# Mutating a minibinder against a HotDog ACOT-type protein

The target was a HotDog ACOT-type domain-containing protein from Gammaproteobacteria.

Target sequence: MDVTEDNQPTPDGELALKLIPNRSDTNTHGDISGGWVVAHMDHAAESVASRIAHGRIANVALESVVFLSPIRIGAAVCFYTKLLDIGSSSIRIGIEVWTQNPNEKARRKVVDAVFVYVAIDESGRIRKVPR

Starting minibinder: MRFRYFPFTIRYGGRTFTFAFDADNDDFLDDDQREALDEARQHVPDDIIDAFLDIARRFIEAFR

Backbone model:
Amino acid sequence: MDVTEDNQPTPDGELALKLIPNRSDTNTHGDISGGWVVAHMDHAAESVASRIAHGRIANVALESVVFLSPIRIGAAVCFYTKLLDIGSSSIRIGIEVWTQNPNEKARRKVVDAVFVYVAIDESGRIRKVPR
Amino acid sequence: MRFRYFPFTIRYGGRTFTFAFDADNDDFLDDDQREALDEARQHVPDDIIDAFLDIARRFIEAFR
């Protein structure tokens, strides 16, 4: 363990998903497909929002999806989620995507995002988030 | 509350791209938004753009 790593930034939120992409999830240059990353961000955040809403939700905005650096082949990809805010019917979920390349001890944040959901009933109408 | 527009903002490679998908438009995007999308594809990999379009499409289906 390198002592200089004590000041290294760490993920904010709870680990929702940890994956090692398959070769089919990479482009011909060996970089991880950005679409794969986005799809799993959506899955992780939707799962959290659905539990908070105790039911159906709909994504209504992608507020600030920031791609910070490319993701290399062989990296473990970790999706962290945190609840940012609950309104009357809305749920804002922060997502941080972090990677660790096999030849590096340090983890790196590669995406920083905020997804917004609203709670809906079985007919698709907006409803309140339970307290 | 009723949502008609699905806003999304992508920051990639130091550039910022902002869109609003229109749930009441059969094509989701007017000509100005479609032109902006075509420009974004010159800088943002297509698979990233397509993944966001899939999310926006589900929004539109939820509120039709």

All structures and binding effects were computed with a model rather than measured.

## Step 1: Phe3Pro, Phe6Met, Thr9Val

The variant with proline in place of Phe3, methionine in place of Phe6 and valine in place of Thr9 was predicted to gain affinity, and became the current lead. In the binder's first strand, Val9 kept the backbone hydrogen bonds to target Leu62 and Val65 and added packing against Glu63. Met6 still covered target Asn59 to Ala61, while loop residue Pro3 retained target Val60 but released Val118 and Ile126. No single mutation could be credited.

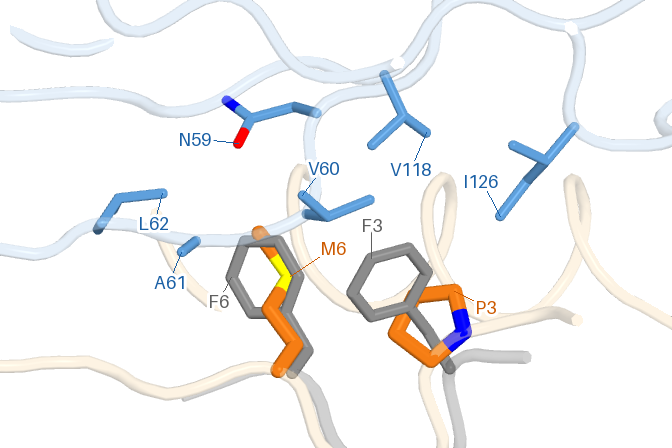
Methionine in place of Phe6 and proline in place of Phe3 near target Val60, Ala61 and Ile126, with old side chains gray, new ones orange and target residues blue. Only one of the repeated predictions is pictured each time, with dashes for its possible hydrogen bonds; only those that persist from model to model count as bonds in the text.

## Step 2: Met1Tyr, Pro3Asn, Ile10Thr

Tyrosine in place of Met1, asparagine in place of Pro3 and threonine in place of Ile10 were expected to lower affinity sharply. Neither new loop residue held a steady contact, and Thr10 traded packing against target Phe67 for a hydrogen bond to the Val65 backbone. That bond probably could not repay the lost hydrophobic contacts.

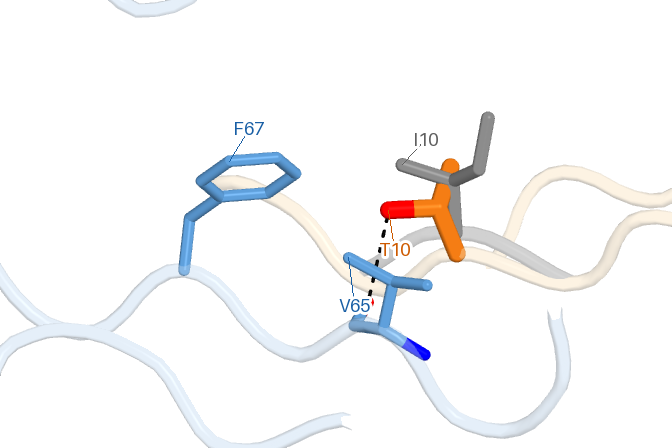
Threonine in place of Ile10, with target Val65 and Phe67.

## Step 3: Met6Val, Asp47Phe, Ala62Thr

Our model suggested that valine in place of Met6, phenylalanine in place of Asp47 and threonine in place of Ala62 severely hindered recognition. No reliable complex emerged. In the binder's second helix, Asp47 had hydrogen-bonded to target Ser33 and the backbone of Gly34 and Gly35, which a phenyl ring cannot do. Valine also lacked methionine's reach.

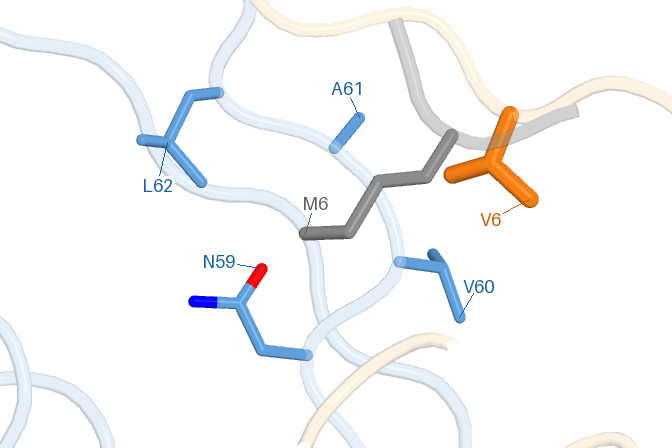
Valine in place of Met6, overlaid on the earlier pose beside target Asn59 to Leu62.

## Step 4: Met6His, Arg11Tyr, Ile48Ser

There was reason to expect that histidine in place of Met6, tyrosine in place of Arg11 and serine in place of Ile48 made binding much weaker. The binder's placement became uncertain. Its helix residue Ile48 had rested against target Gly34 and Phe67, a surface that small, polar serine would probably leave uncovered.

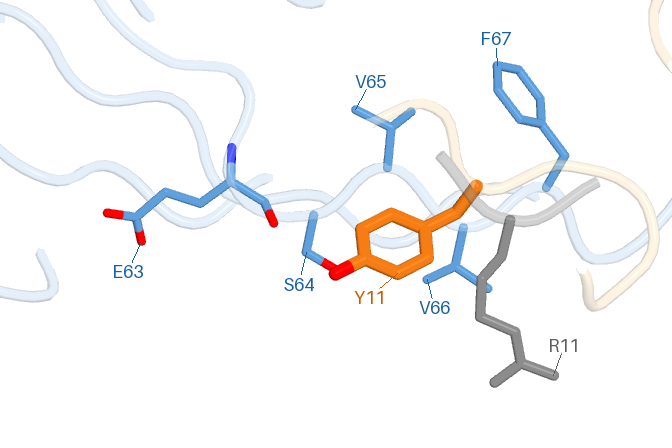
Tyrosine in place of Arg11, overlaid on the earlier pose beside target Glu63 to Phe67.

## Step 5: Val9Trp, Asp47Thr, Ile55Trp

The variant with tryptophan in place of both Val9 and Ile55 and threonine in place of Asp47 was predicted to lose much of its affinity. It could not be positioned reliably. Val9 had lain against target Glu63, and helix residue Ile55 against target Asp42, Asn59 and Leu62. Two bulky indoles may have crowded these sites, while threonine removed the carboxylate facing target Ser33.

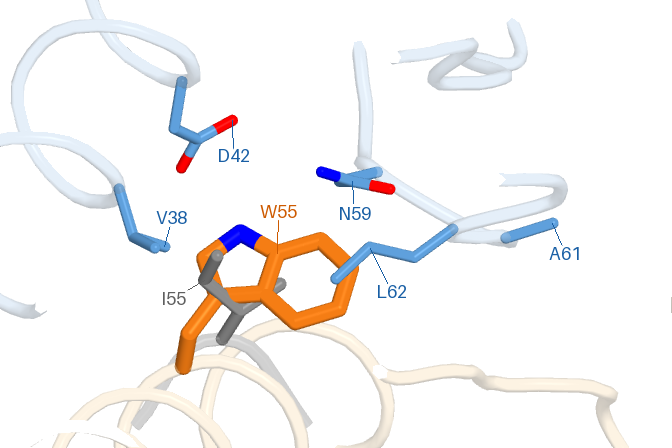
Tryptophan in place of Ile55, overlaid on the earlier pose near target Asp42, Asn59 and Leu62.

## Step 6: Tyr5Ile, Pro7Leu, Arg11Asn

Isoleucine in place of Tyr5, leucine in place of Pro7 and asparagine in place of Arg11 were expected to leave affinity about intact, and were not kept. Leu7, with an amide hydrogen that proline lacks, added a backbone bond to target Val60, but binder Phe59 and Phe63 lost their packing there. Asn11 preserved the pairing with target Val65 and Phe67, which ran through the backbone.

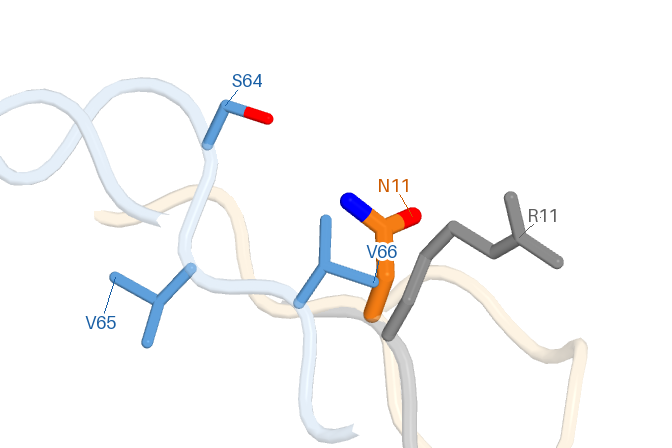
Asparagine in place of Arg11, with target Ser64 to Val66.

## Step 7: Met1Ile, Pro3Met, Tyr12Lys

Our model suggested that isoleucine in place of Met1, methionine in place of Pro3 and lysine in place of Tyr12 hindered recognition. The contacts did not explain this: Met3 reached target Ile126 as well as Val60, and Lys12 still met target Phe67. Lysine may have been a poorer partner for that ring than tyrosine.

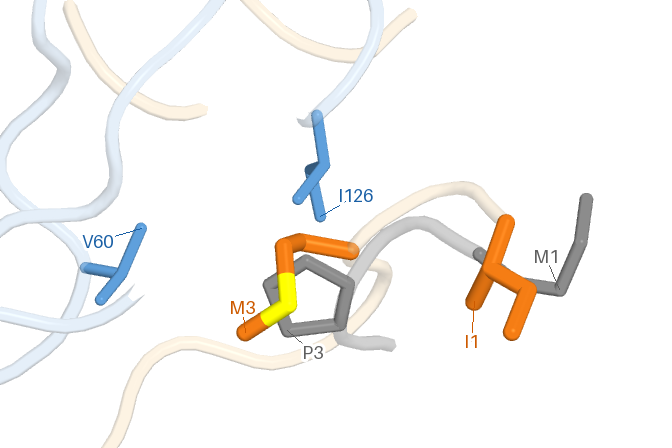
Methionine in place of Pro3 and isoleucine in place of Met1, with target Val60 and Ile126.

## Step 8: Pro7Asn, Ile48Arg, Phe59Ile

There was reason to expect that asparagine in place of Pro7, arginine in place of Ile48 and isoleucine in place of Phe59 made binding far weaker. No trustworthy arrangement was found. The three original side chains had covered target Ala61, Phe67 and Val60, respectively. Forcing a long, charged arginine between target Gly34 and Phe67 was one plausible cost.

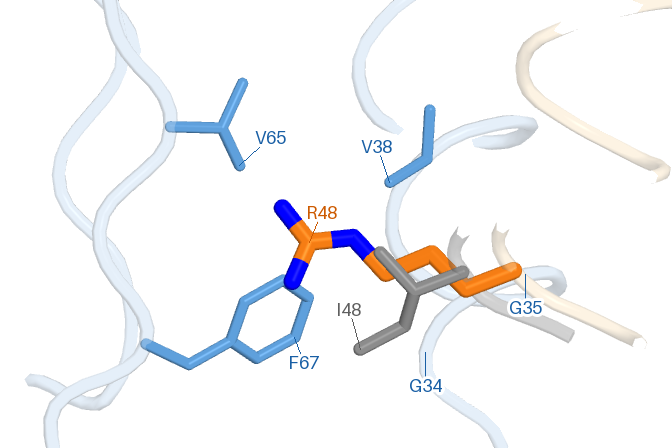
Arginine in place of Ile48, with target Gly34, Val38 and Phe67.

## Step 9: Ile10Gln, Ile48Arg, Phe59Tyr

The variant with glutamine in place of Ile10, arginine in place of Ile48 and tyrosine in place of Phe59 was predicted to lose affinity heavily. Its bound position was unresolved. Both isoleucines touching target Phe67 had become polar, and the ring facing target Val60 had acquired a hydroxyl, so burial was probably costlier.

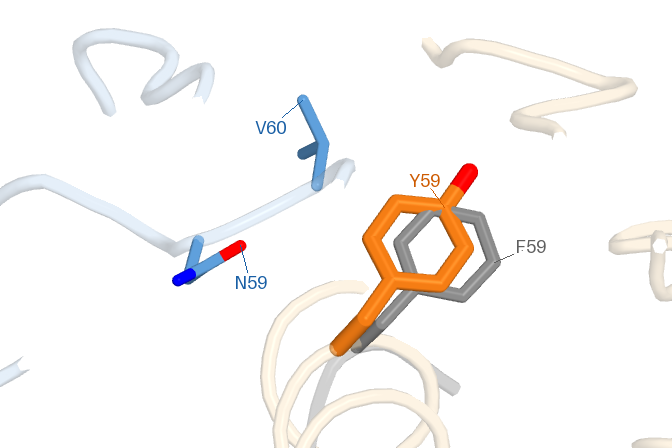
Tyrosine in place of Phe59, with target Asn59 and Val60.

## Step 10: Arg2Glu, Met6Arg, Asp47Asn

Glutamate in place of Arg2, arginine in place of Met6 and asparagine in place of Asp47 were expected to lower affinity greatly. The modelled complex was unreliable. Arg6 introduced charge where methionine had covered target Val60 and Ala61. Asn47 kept aspartate's shape without its charge, which may have mattered beside the backbone amides of target Gly34 and Gly35.

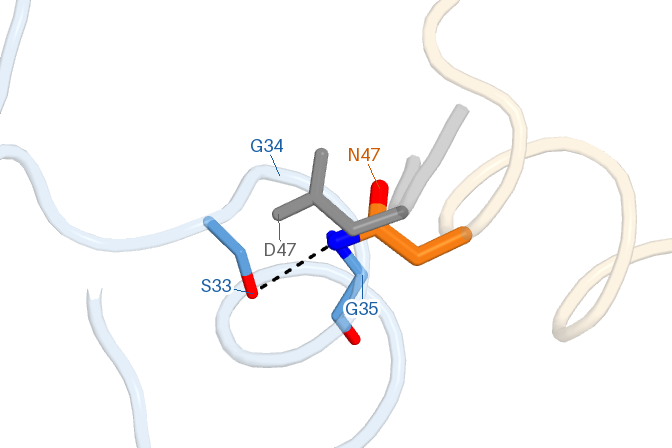
Asparagine in place of Asp47, with target Ser33 to Gly35.

## Step 11: Phe8Ile, Ala20Val, Ala62Glu

Our model suggested that isoleucine in place of Phe8, valine in place of Ala20 and glutamate in place of Ala62 enhanced recognition, and this became the current lead. Near the end of the binder's second helix, Ala62 had only grazed the target, whereas Glu62 formed a salt bridge with target Arg56 and leaned on Ile120. Ile8 kept the contact with target Leu62, and Val20, in the second strand, had no steady target contact. Their contributions were not separated.

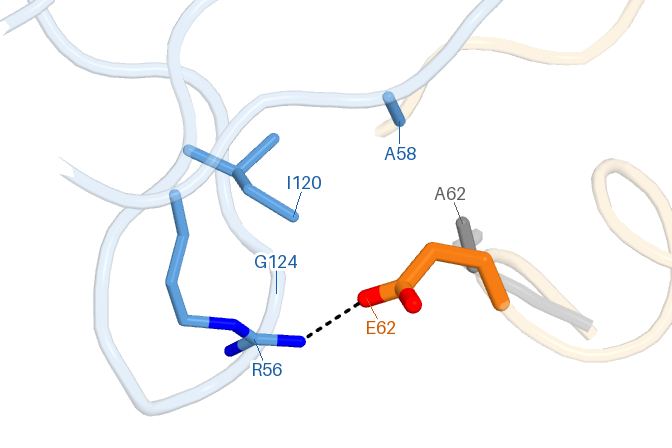
Glutamate in place of Ala62, with target Arg56 and Ile120.

## Step 12: Ile10Leu, Arg11Glu, Asp47Glu

There was reason to expect that leucine in place of Ile10 and glutamate in place of both Arg11 and Asp47 made binding neither stronger nor weaker, so the current lead stayed. Leu10 still touched target Phe67, and Glu11 maintained the strand pairing. Glu47 hydrogen-bonded to target Ser33 and Gly34, suggesting that a longer acid could serve there.

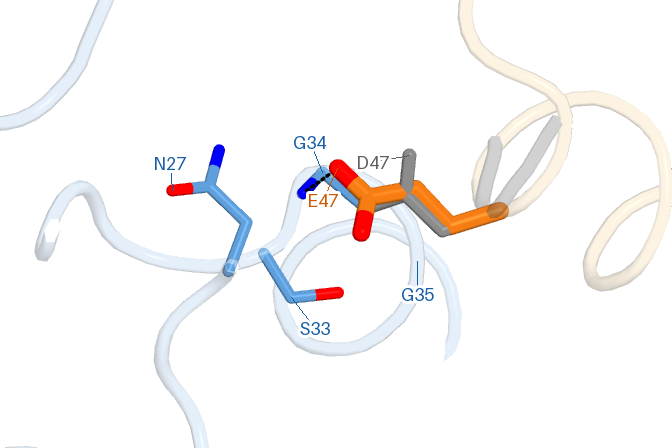
Glutamate in place of Asp47, with target Ser33 to Gly35.

## Step 13: Arg11Glu, Asp47Glu, Ile60Val

The variant with glutamate in place of both Arg11 and Asp47 and valine in place of Ile60 was predicted to roughly match the current lead's affinity, and was not adopted. Glu47 now hydrogen-bonded to target Asn27 while resting against Ser33, so the site appeared to accept more than one geometry. Binder position 60 made no lasting contact before or after.

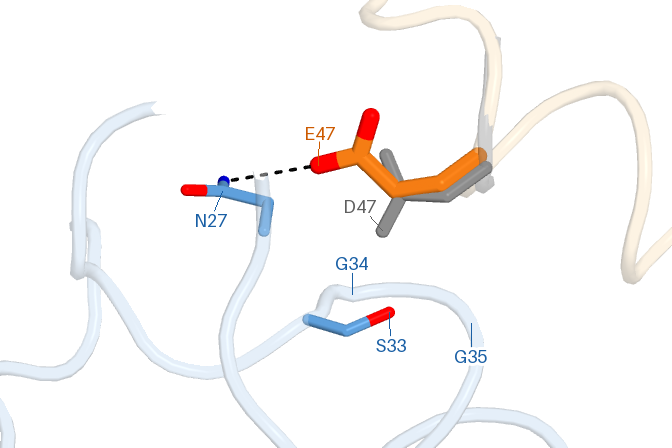
Glutamate in place of Asp47, with target Asn27 and Ser33.

## Step 14: Pro3Ala, Met6Ile, Arg11Leu

Alanine in place of Pro3, isoleucine in place of Met6 and leucine in place of Arg11 were expected to lower affinity steeply. No dependable binding mode emerged. Met6 had stretched along target Asn59 to Leu62, where branched isoleucine may have fitted poorly. Losing proline may also have loosened the loop touching target Val60 and Ile126.

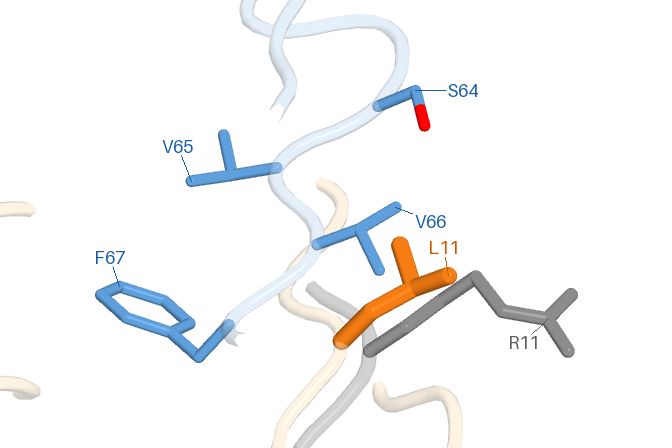
Leucine in place of Arg11, overlaid on the earlier pose beside target Ser64 to Phe67.

## Step 15: Ile8Met, Val20Ala, Glu62Arg

Our model suggested that methionine in place of Ile8, alanine in place of Val20 and arginine in place of Glu62 hardly affected recognition, and the current lead stood. Met8 still met target Leu62. Arg62 brought a like charge close to target Arg56 but lay against Ala58 and Ile120, implying that the salt bridge was dispensable.

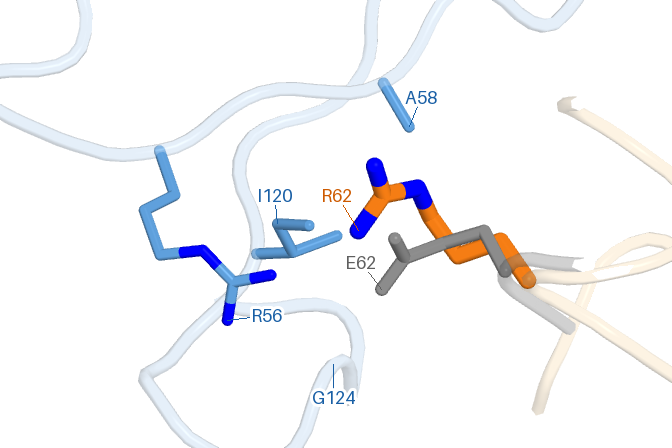
Arginine in place of Glu62, with target Arg56, Ala58 and Ile120.

## Step 16: Ile8Met, Phe52Leu, Glu62Ala

There was reason to expect that methionine in place of Ile8, leucine in place of Phe52 and alanine in place of Glu62 left binding about as strong, and they were set aside. Helix residue Phe52 had contacted target Val38, Leu62, Val65 and Phe67, whereas leucine only brushed the first two. The bridge to target Arg56 also vanished. New packing of binder Ile10 and Ile55 against target Val65 and Asn59 may have compensated.

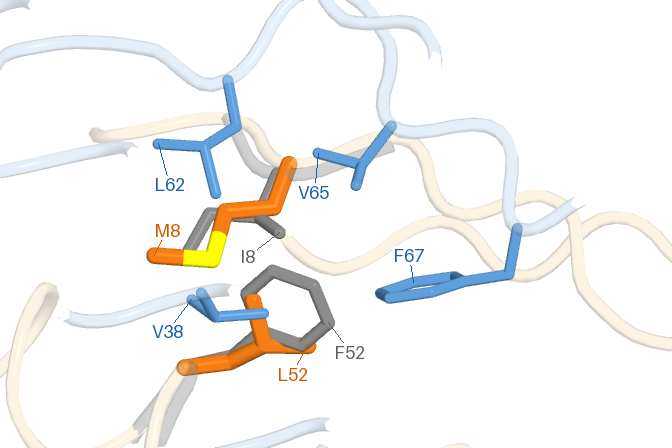
Leucine in place of Phe52 and methionine in place of Ile8, with target Val38, Leu62, Val65 and Phe67.

## Step 17: Val9Trp, Phe52Ile, Arg58His

The variant with tryptophan in place of Val9, isoleucine in place of Phe52 and histidine in place of Arg58 was predicted to suffer a large loss of affinity. It had no convincing placement. Shorter, mostly neutral histidine was unlikely to reproduce the salt bridge from binder Arg58 to target Asp42. Trp9 again accompanied a large loss, though it was never tested alone.

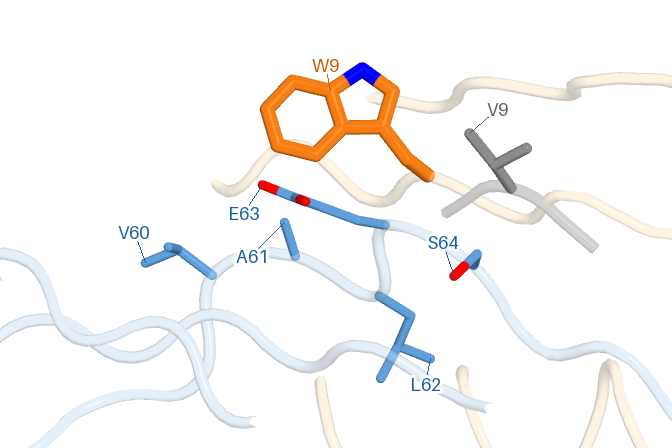
Tryptophan in place of Val9, with target Leu62 to Ser64.

## The final design and what the target wants

The best design came from step 11 and carried Pro3, Met6, Ile8, Val9, Val20 and Glu62. It was predicted to bind far better than the start, with a confidently modelled interface.

Final sequence: MRPRYMPIVIRYGGRTFTFVFDADNDDFLDDDQREALDEARQHVPDDIIDAFLDIARRFIEEFR

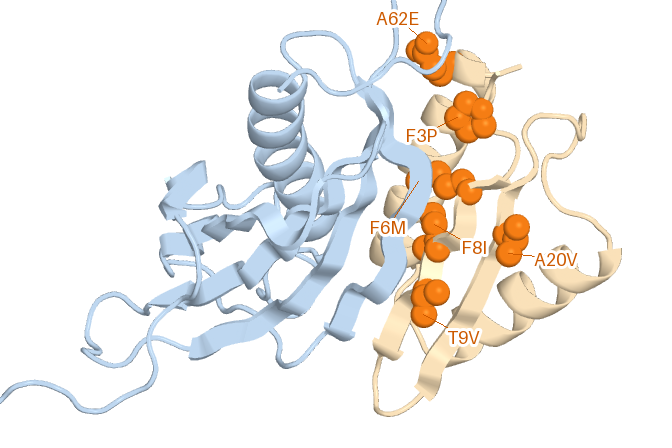
The final complex, with the target pale blue, the binder pale orange and side chains that differ from the start as orange spheres.

The predictions favored a binder strand whose positions 7, 9 and 11 paired with the backbone of target Leu62, Val65 and Phe67. Beside it they favored Pro3 and flexible Met6 near target Val60, a hydrophobic residue at position 8, and aliphatic residues at 10 and 48 together with Tyr12 around target Phe67. On the binder's helix, they favored an acid at 47, Arg58 opposite target Asp42, and nonpolar residues at 52, 55 and 59. Binder positions 11 and 62 tolerated either charge.

The predictions disfavored polar residues at binder positions 10 and 48, neutral ones at 47, tryptophan at 9, and valine, isoleucine, histidine or arginine at 6. Each came with other mutations, so these cautions remained inferences.